The target was acylphosphatase from Bacteroidota.

Target sequence: MKTVRLIIKGKVQGVFYRATAKDVADLTGVKGWVKNLPDNNVEITATATEETLQKFINWCKQGPPKARVDDVIVEELDLEEFNGFRIIR

Starting nanobody (VHH), numbered sequentially along the chain: EVQLVESGGGLVQPGGSLRLSCAASGYTISDDPVGWYRQAPGKGREFVAAISSGGSTRYADSVKGRFTISRDNSKNTVYLQMNSLRAEDTAVYYCAAFDVLRSLNTYWGQGTQVTVSS

All structures were modeled, and the effects on binding were estimated from them without any experimental test.

The first variant had aspartate in place of Ser52 in the binder's CDR2, and it came out ahead of the starting design in the prediction. Neither serine nor aspartate kept a consistent contact with the target, so the contacts did not explain the gain. This variant became the working design.

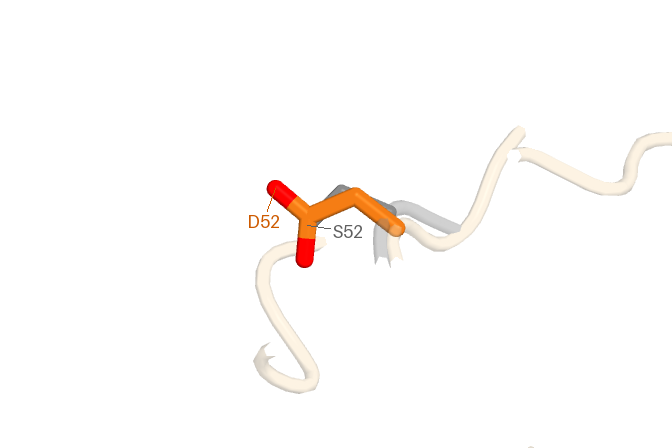
Aspartate in place of Ser52, with no target residue near enough to draw; close-ups show old side chains in gray, new ones in orange and target residues in blue. Each close-up shows one of several predicted models, with close polar atoms joined by dashes; only those that persist from model to model count as bonds in the text.

Proline in place of Gly35, in CDR1, was expected to give a much weaker binder. The glycine had grazed target Leu27, and with proline the complex could not be modeled reliably. Proline adds bulk and restricts the backbone, and either effect may have been responsible. Gly35 was kept.

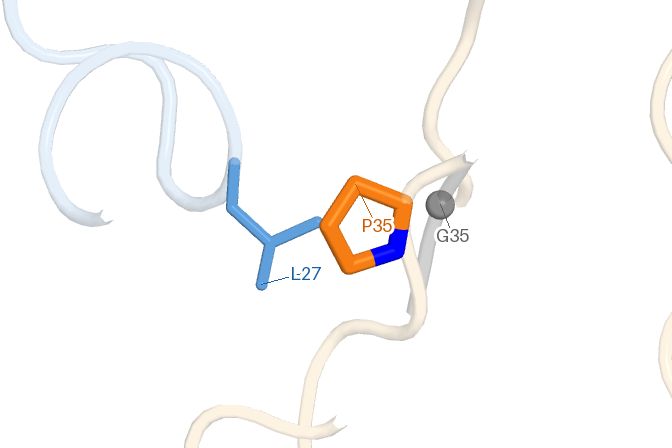
Proline in place of Gly35, superimposed on the working design's pose beside target Leu27.

A variant with leucines in place of both Arg58 in CDR2 and Ala97 in CDR3 was far inferior by the score and was discarded. Arg58 had donated hydrogen bonds to the backbone of target Asp26 and Leu27 and rested against Gly29, whereas Ala97 had only brushed Leu27. No dependable binding arrangement emerged. A leucine side chain cannot form those hydrogen bonds, although the added bulk at position 97 may also have mattered.

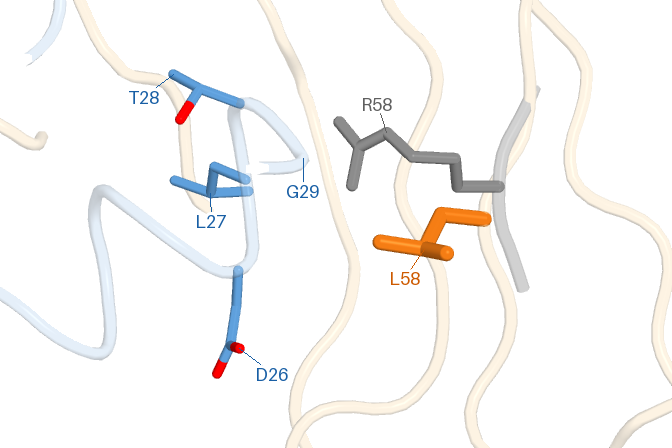
Leucine in place of Arg58, with target Asp26, Leu27, Thr28 and Gly29.

Asparagine in place of Ser103, in CDR3, left the prediction essentially unchanged. The serine had hydrogen-bonded through its backbone to target Gln62, while asparagine met that residue only lightly. The bond therefore seemed dispensable, but with nothing gained, serine stayed.

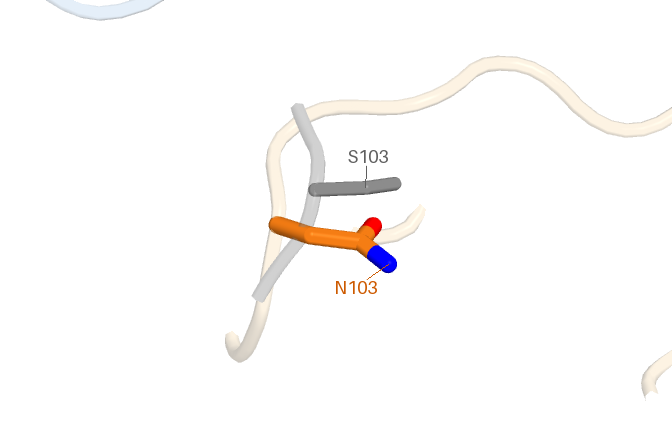
Asparagine in place of Ser103, with no target residue near enough to draw.

With alanine in place of Pro33 in CDR1, the variant came out about level with the working design. Both side chains lay against target Leu27, which suggested that a small nonpolar group sufficed and that the proline ring was not essential. The replacement was not adopted.

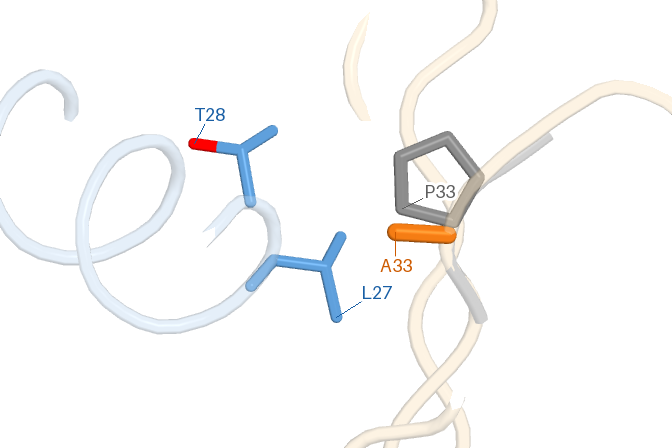
Alanine in place of Pro33, beside target Leu27 and Thr28.

Histidine in place of Gly35, combined with isoleucine in place of Phe98 in CDR3, fell far behind in the prediction. Phe98 had covered a largely nonpolar patch formed by target Val24, Thr28 and Trp59, and Gly35 had sat at the edge of Leu27. The variant could not be placed on the target with confidence and was dropped. Crowding by histidine and loss of the aromatic packing were both plausible causes.

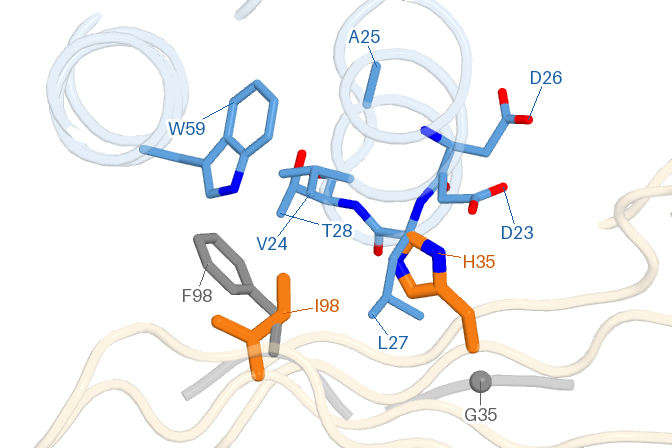
Histidine in place of Gly35 and isoleucine in place of Phe98, overlaid on the working design's pose near target Val24, Leu27, Thr28 and Trp59.

Tyrosine in place of Gly35, made alone, was far inferior by the score. The glycine's glancing contact with target Leu27 gave way to an uncertain model of the complex. Since tyrosine lacks proline's backbone constraint, the result pointed to a shortage of room at this position, and glycine remained.

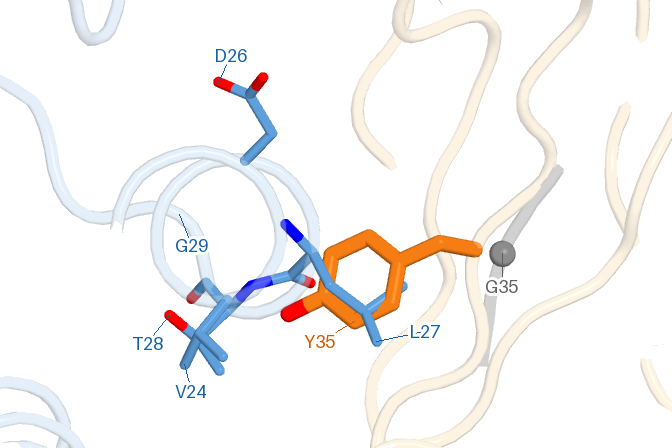
Tyrosine in place of Gly35, set into the working design's pose near target Val24, Asp26, Leu27 and Thr28.

The variant carrying arginine in place of Ala50, in CDR2, was expected to be a much weaker binder and was set aside. The alanine methyl group had fitted against target Leu27, but no reliable fit was found with arginine. A long, charged side chain was probably ill suited to so close a nonpolar contact.

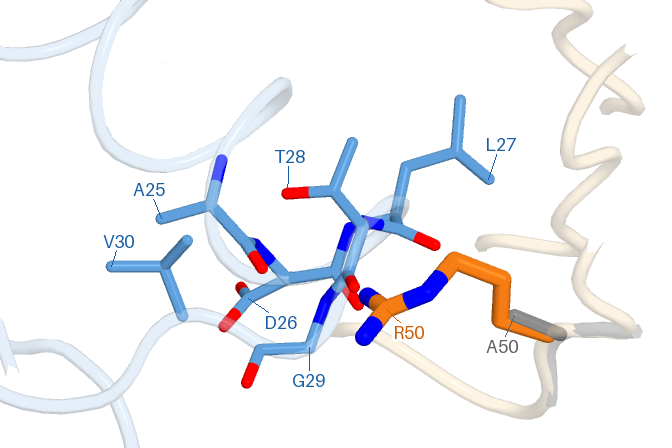
Arginine in place of Ala50, superimposed on the working design's pose beside target residues Ala25 to Val30.

Two CDR3 replacements, tryptophan in place of Ala96 and arginine in place of Phe98, together came out far behind in the prediction. Ala96 had just reached target Leu27, and Phe98 had lain on Val24, Thr28 and Trp59. The variant had no convincing bound orientation. The indole may have been too large, or the charge unwelcome on a nonpolar surface, and neither replacement was kept.

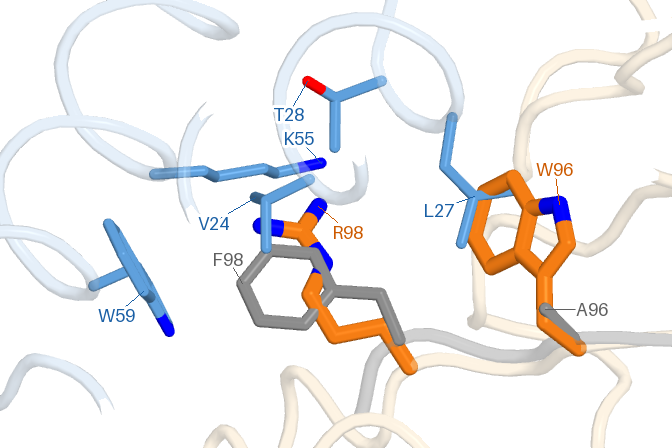
Tryptophan in place of Ala96 and arginine in place of Phe98, overlaid on the working design's pose with target Val24, Leu27, Thr28, Lys55 and Trp59.

Lysine in place of Arg58 with glycine in place of Phe98 was far inferior by the score, leaving the working design as it was. The model did not settle on a trustworthy complex. Lysine preserved the charge but lacked the guanidinium group suited to bridging the backbone of target Asp26 and Leu27, while glycine removed the ring that had covered Val24, Thr28 and Trp59. Their effects could not be separated.

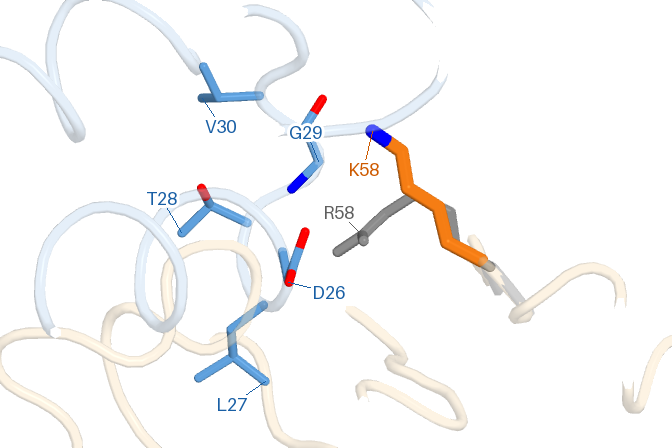
Lysine in place of Arg58, set into the working design's pose beside target residues Asp26 to Val30.

Isoleucine in place of Ala96 made no appreciable difference to the prediction. Where alanine had only skimmed target Leu27, isoleucine packed against both Asp23 and Leu27. The position evidently had room for a branched side chain, but the extra contact brought no predicted benefit, and alanine was retained.

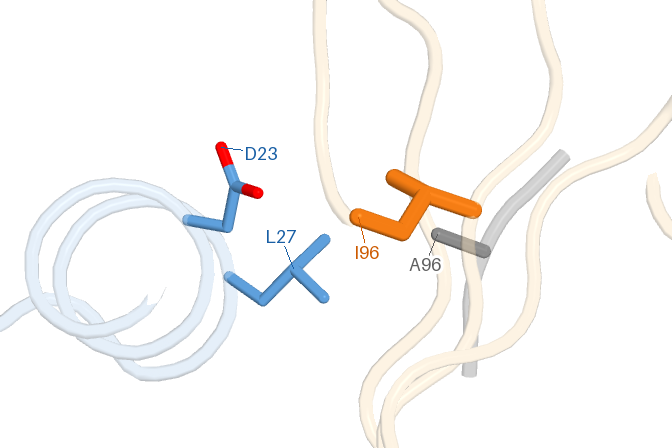
Isoleucine in place of Ala96, with target Asp23 and Leu27.

A much weaker binder was expected from leucine in place of Ala50. Alanine had sat snugly on target Leu27, whereas the leucine variant could not be positioned reliably. Because a nonpolar side chain fared as poorly as arginine, size seemed a likelier obstacle than charge. Ala50 stayed.

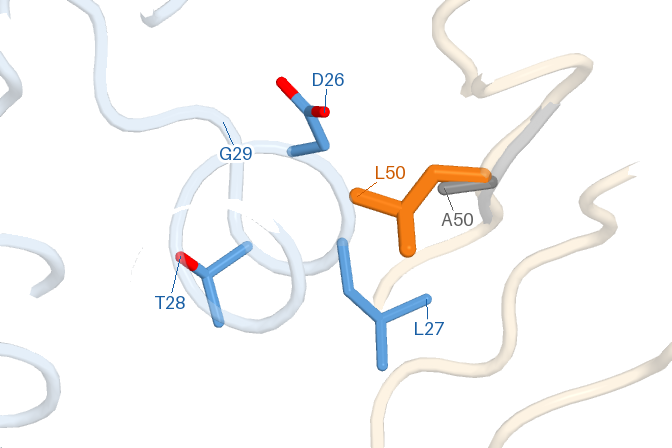
Leucine in place of Ala50, superimposed on the working design's pose near target Asp26, Leu27, Thr28 and Gly29.

Leucine in place of Phe98 and isoleucine in place of Val100, both in CDR3, came out ahead in the prediction. Leu98 made only light contact with target Val24, Leu27, Thr28 and Trp59, and Ile100 leaned on Lys55 as valine had. Nearby, binder Leu104 shifted its packing from target Asn58 to Trp59. The loop may have settled more favorably while staying nonpolar, though neither replacement could be credited alone. Both joined Asp52 in the working design.

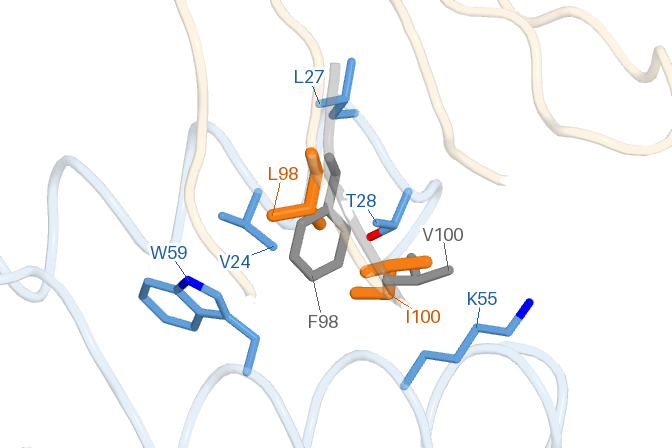
Leucine in place of Phe98 and isoleucine in place of Val100, with target Val24, Leu27, Thr28, Lys55 and Trp59.

Glutamate in place of Arg58 was far inferior by the score and was not carried forward. It formed a salt bridge with target Lys31, while binder Tyr37 gained packing on target Leu27 and binder Leu98 on Val24. Gone, however, were the arginine's hydrogen bonds to the backbone of Asp26 and Leu27 and its contact with Gly29. A carboxylate cannot donate hydrogen bonds to carbonyl oxygens, and the new ion pair apparently did not make up the loss.

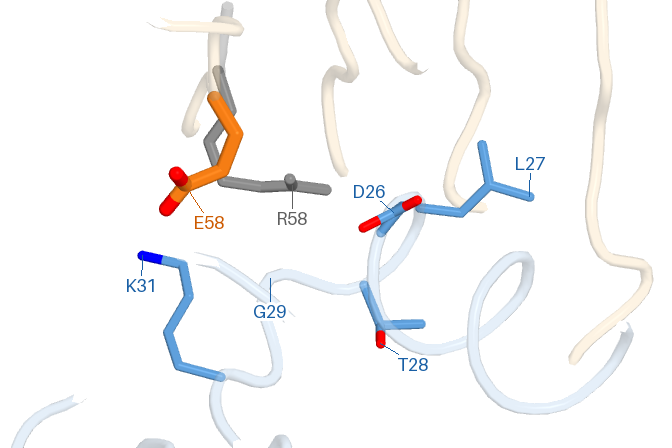
Glutamate in place of Arg58, with target residues Asp26 to Gly29 and Lys31.

Pairing tryptophan in place of Pro33 with lysine in place of Arg58 put the variant far behind in the prediction. Both original residues had engaged target Leu27, by packing and by hydrogen bonding respectively, and without them the binding geometry was unresolved. Tryptophan may have overfilled a site that accepted proline or alanine. Lysine was again suspect, but had not been tested alone. Both were rejected.

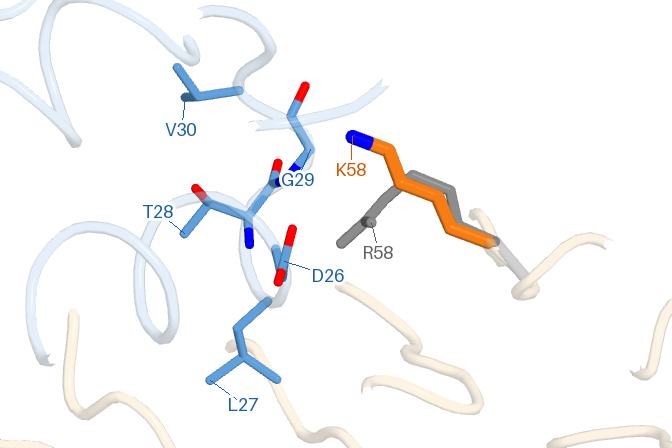
Lysine in place of Arg58, overlaid on the working design's pose with target residues Asp26 to Val30.

With glutamate in place of Pro33 and phenylalanine in place of Ala97, the nanobody was expected to be a weaker binder. Glu33 preserved the packing on target Leu27 and added a salt bridge to Lys55, while Phe97 touched Leu27 as lightly as alanine had. Binder Ala50, however, lost its packing on Leu27. That disturbance may have outweighed the salt bridge, and the working design was unchanged.

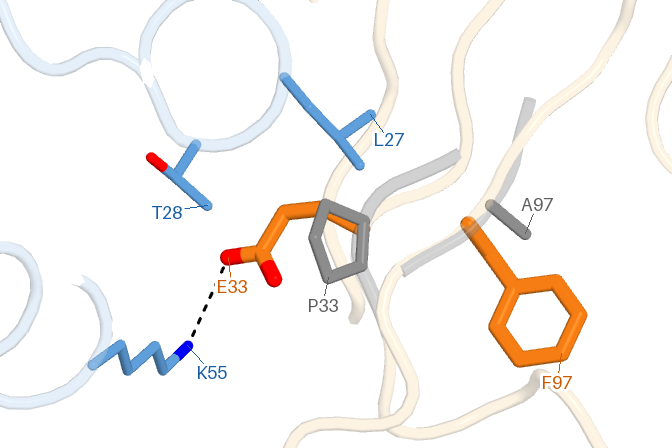
Glutamate in place of Pro33 and phenylalanine in place of Ala97, with target Leu27, Thr28 and Lys55.

Threonine in place of Gly35 came out far behind in the prediction. Glycine had allowed a light contact with target Leu27, but threonine yielded no credible complex. Even a modest side chain appeared to be too much, whether for the interface or for the nanobody's own fold, so glycine was kept.

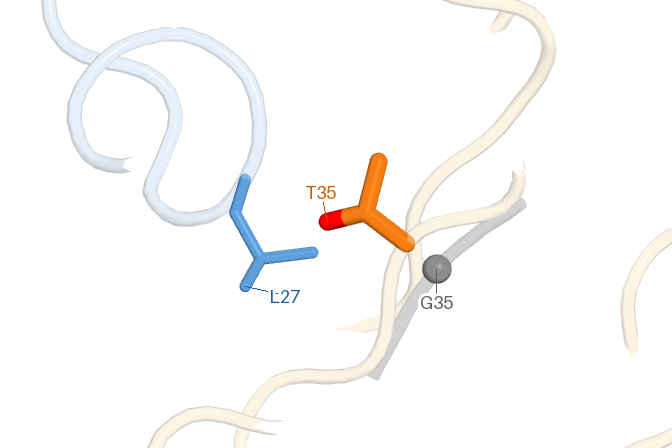
Threonine in place of Gly35, set into the working design's pose beside target Leu27.

A CDR3 variant with phenylalanine in place of Ile100 and arginine in place of Leu104 was inferior by the score and was not adopted. Phe100 still rested on target Lys55. Arg104 kept contact with Gln62 and hydrogen-bonded to the backbone of Pro65, but gave up the leucine's packing on Trp59. Binder Ser103 also lost its backbone bond to Gln62. These losses may have counted for more than the gains elsewhere, where binder Tyr37 packed on target Asp26 and bonded to the Leu27 backbone, and binder Leu98 settled against Val24.

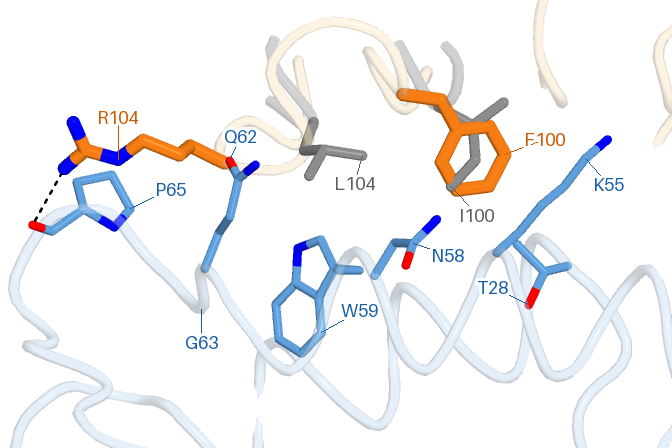
Phenylalanine in place of Ile100 and arginine in place of Leu104, with target residues including Lys55, Asn58, Trp59, Gln62 and Pro65.

Leucine in place of Thr106, in CDR3, came out far ahead in the prediction and entered the working design. Threonine had grazed only target Val24, whereas leucine reached lightly across Thr20, Asp23, Val24 and Leu27, along one face of a helix. Binder Tyr37 gained packing on target Asp23, and binder Leu104 regained it on Asn58. The larger nonpolar side chain may have helped seat the interface as a whole, since its own faint contacts hardly accounted for so large a gain.

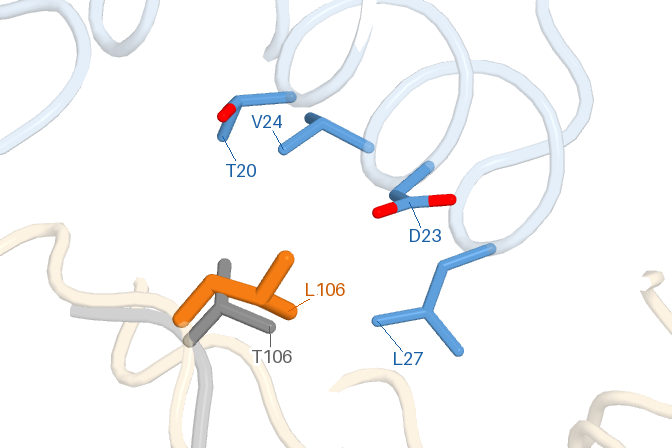
Leucine in place of Thr106, with target Thr20, Asp23, Val24 and Leu27.

This variant was the best overall and was expected to be a much stronger binder than the starting nanobody. It carried aspartate in place of Ser52, leucine in place of Phe98, isoleucine in place of Val100 and leucine in place of Thr106, and its interface was modeled with confidence.

Final sequence: EVQLVESGGGLVQPGGSLRLSCAASGYTISDDPVGWYRQAPGKGREFVAAIDSGGSTRYADSVKGRFTISRDNSKNTVYLQMNSLRAEDTAVYYCAALDILRSLNLYWGQGTQVTVSS

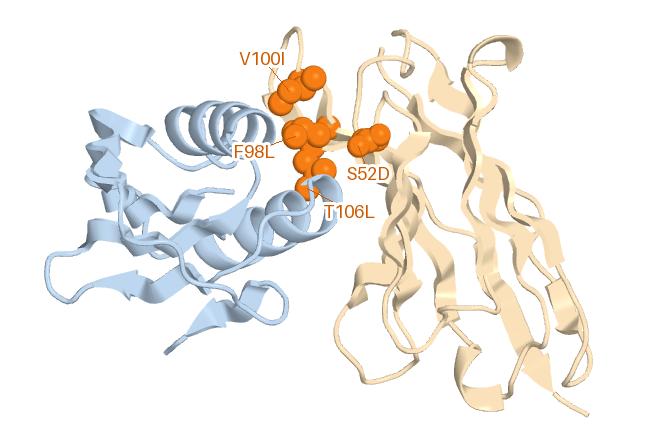
The whole final complex, with the target in pale blue, the binder in pale orange and the side chains that differ from the start as orange spheres.

Taken together, the predictions favored a binder that fitted closely around target Leu27, with glycine at position 35, alanine at 50 and a small nonpolar residue, proline or alanine, at 33. They also favored arginine at 58, whose side chain could donate hydrogen bonds to the target backbone at Asp26 and Leu27, near the end of the helix. The binder's framework completed this part of the site, with Arg45 in a salt bridge to target Asp23, Tyr37 and Trp108 against the same residue, and Phe47 on Asp26, although these positions were never varied.

In CDR3, the predictions favored medium-sized aliphatic side chains: Leu98 near target Val24 and Trp59 together with Ile100 on Lys55, Leu104 on Asn58 and Gln62, and especially Leu106 along the helix from Thr20 to Leu27. Isoleucine at 96 and asparagine at 103 were tolerated, and in CDR2 aspartate at 52 was preferred without any evident contact. The changes to avoid were added bulk at 35 or 50 and loss of Arg58, and, on the weaker evidence of paired replacements, arginine or glycine at 98 and larger residues at 97. New salt bridges did not rescue variants that gave up existing contacts with target Leu27.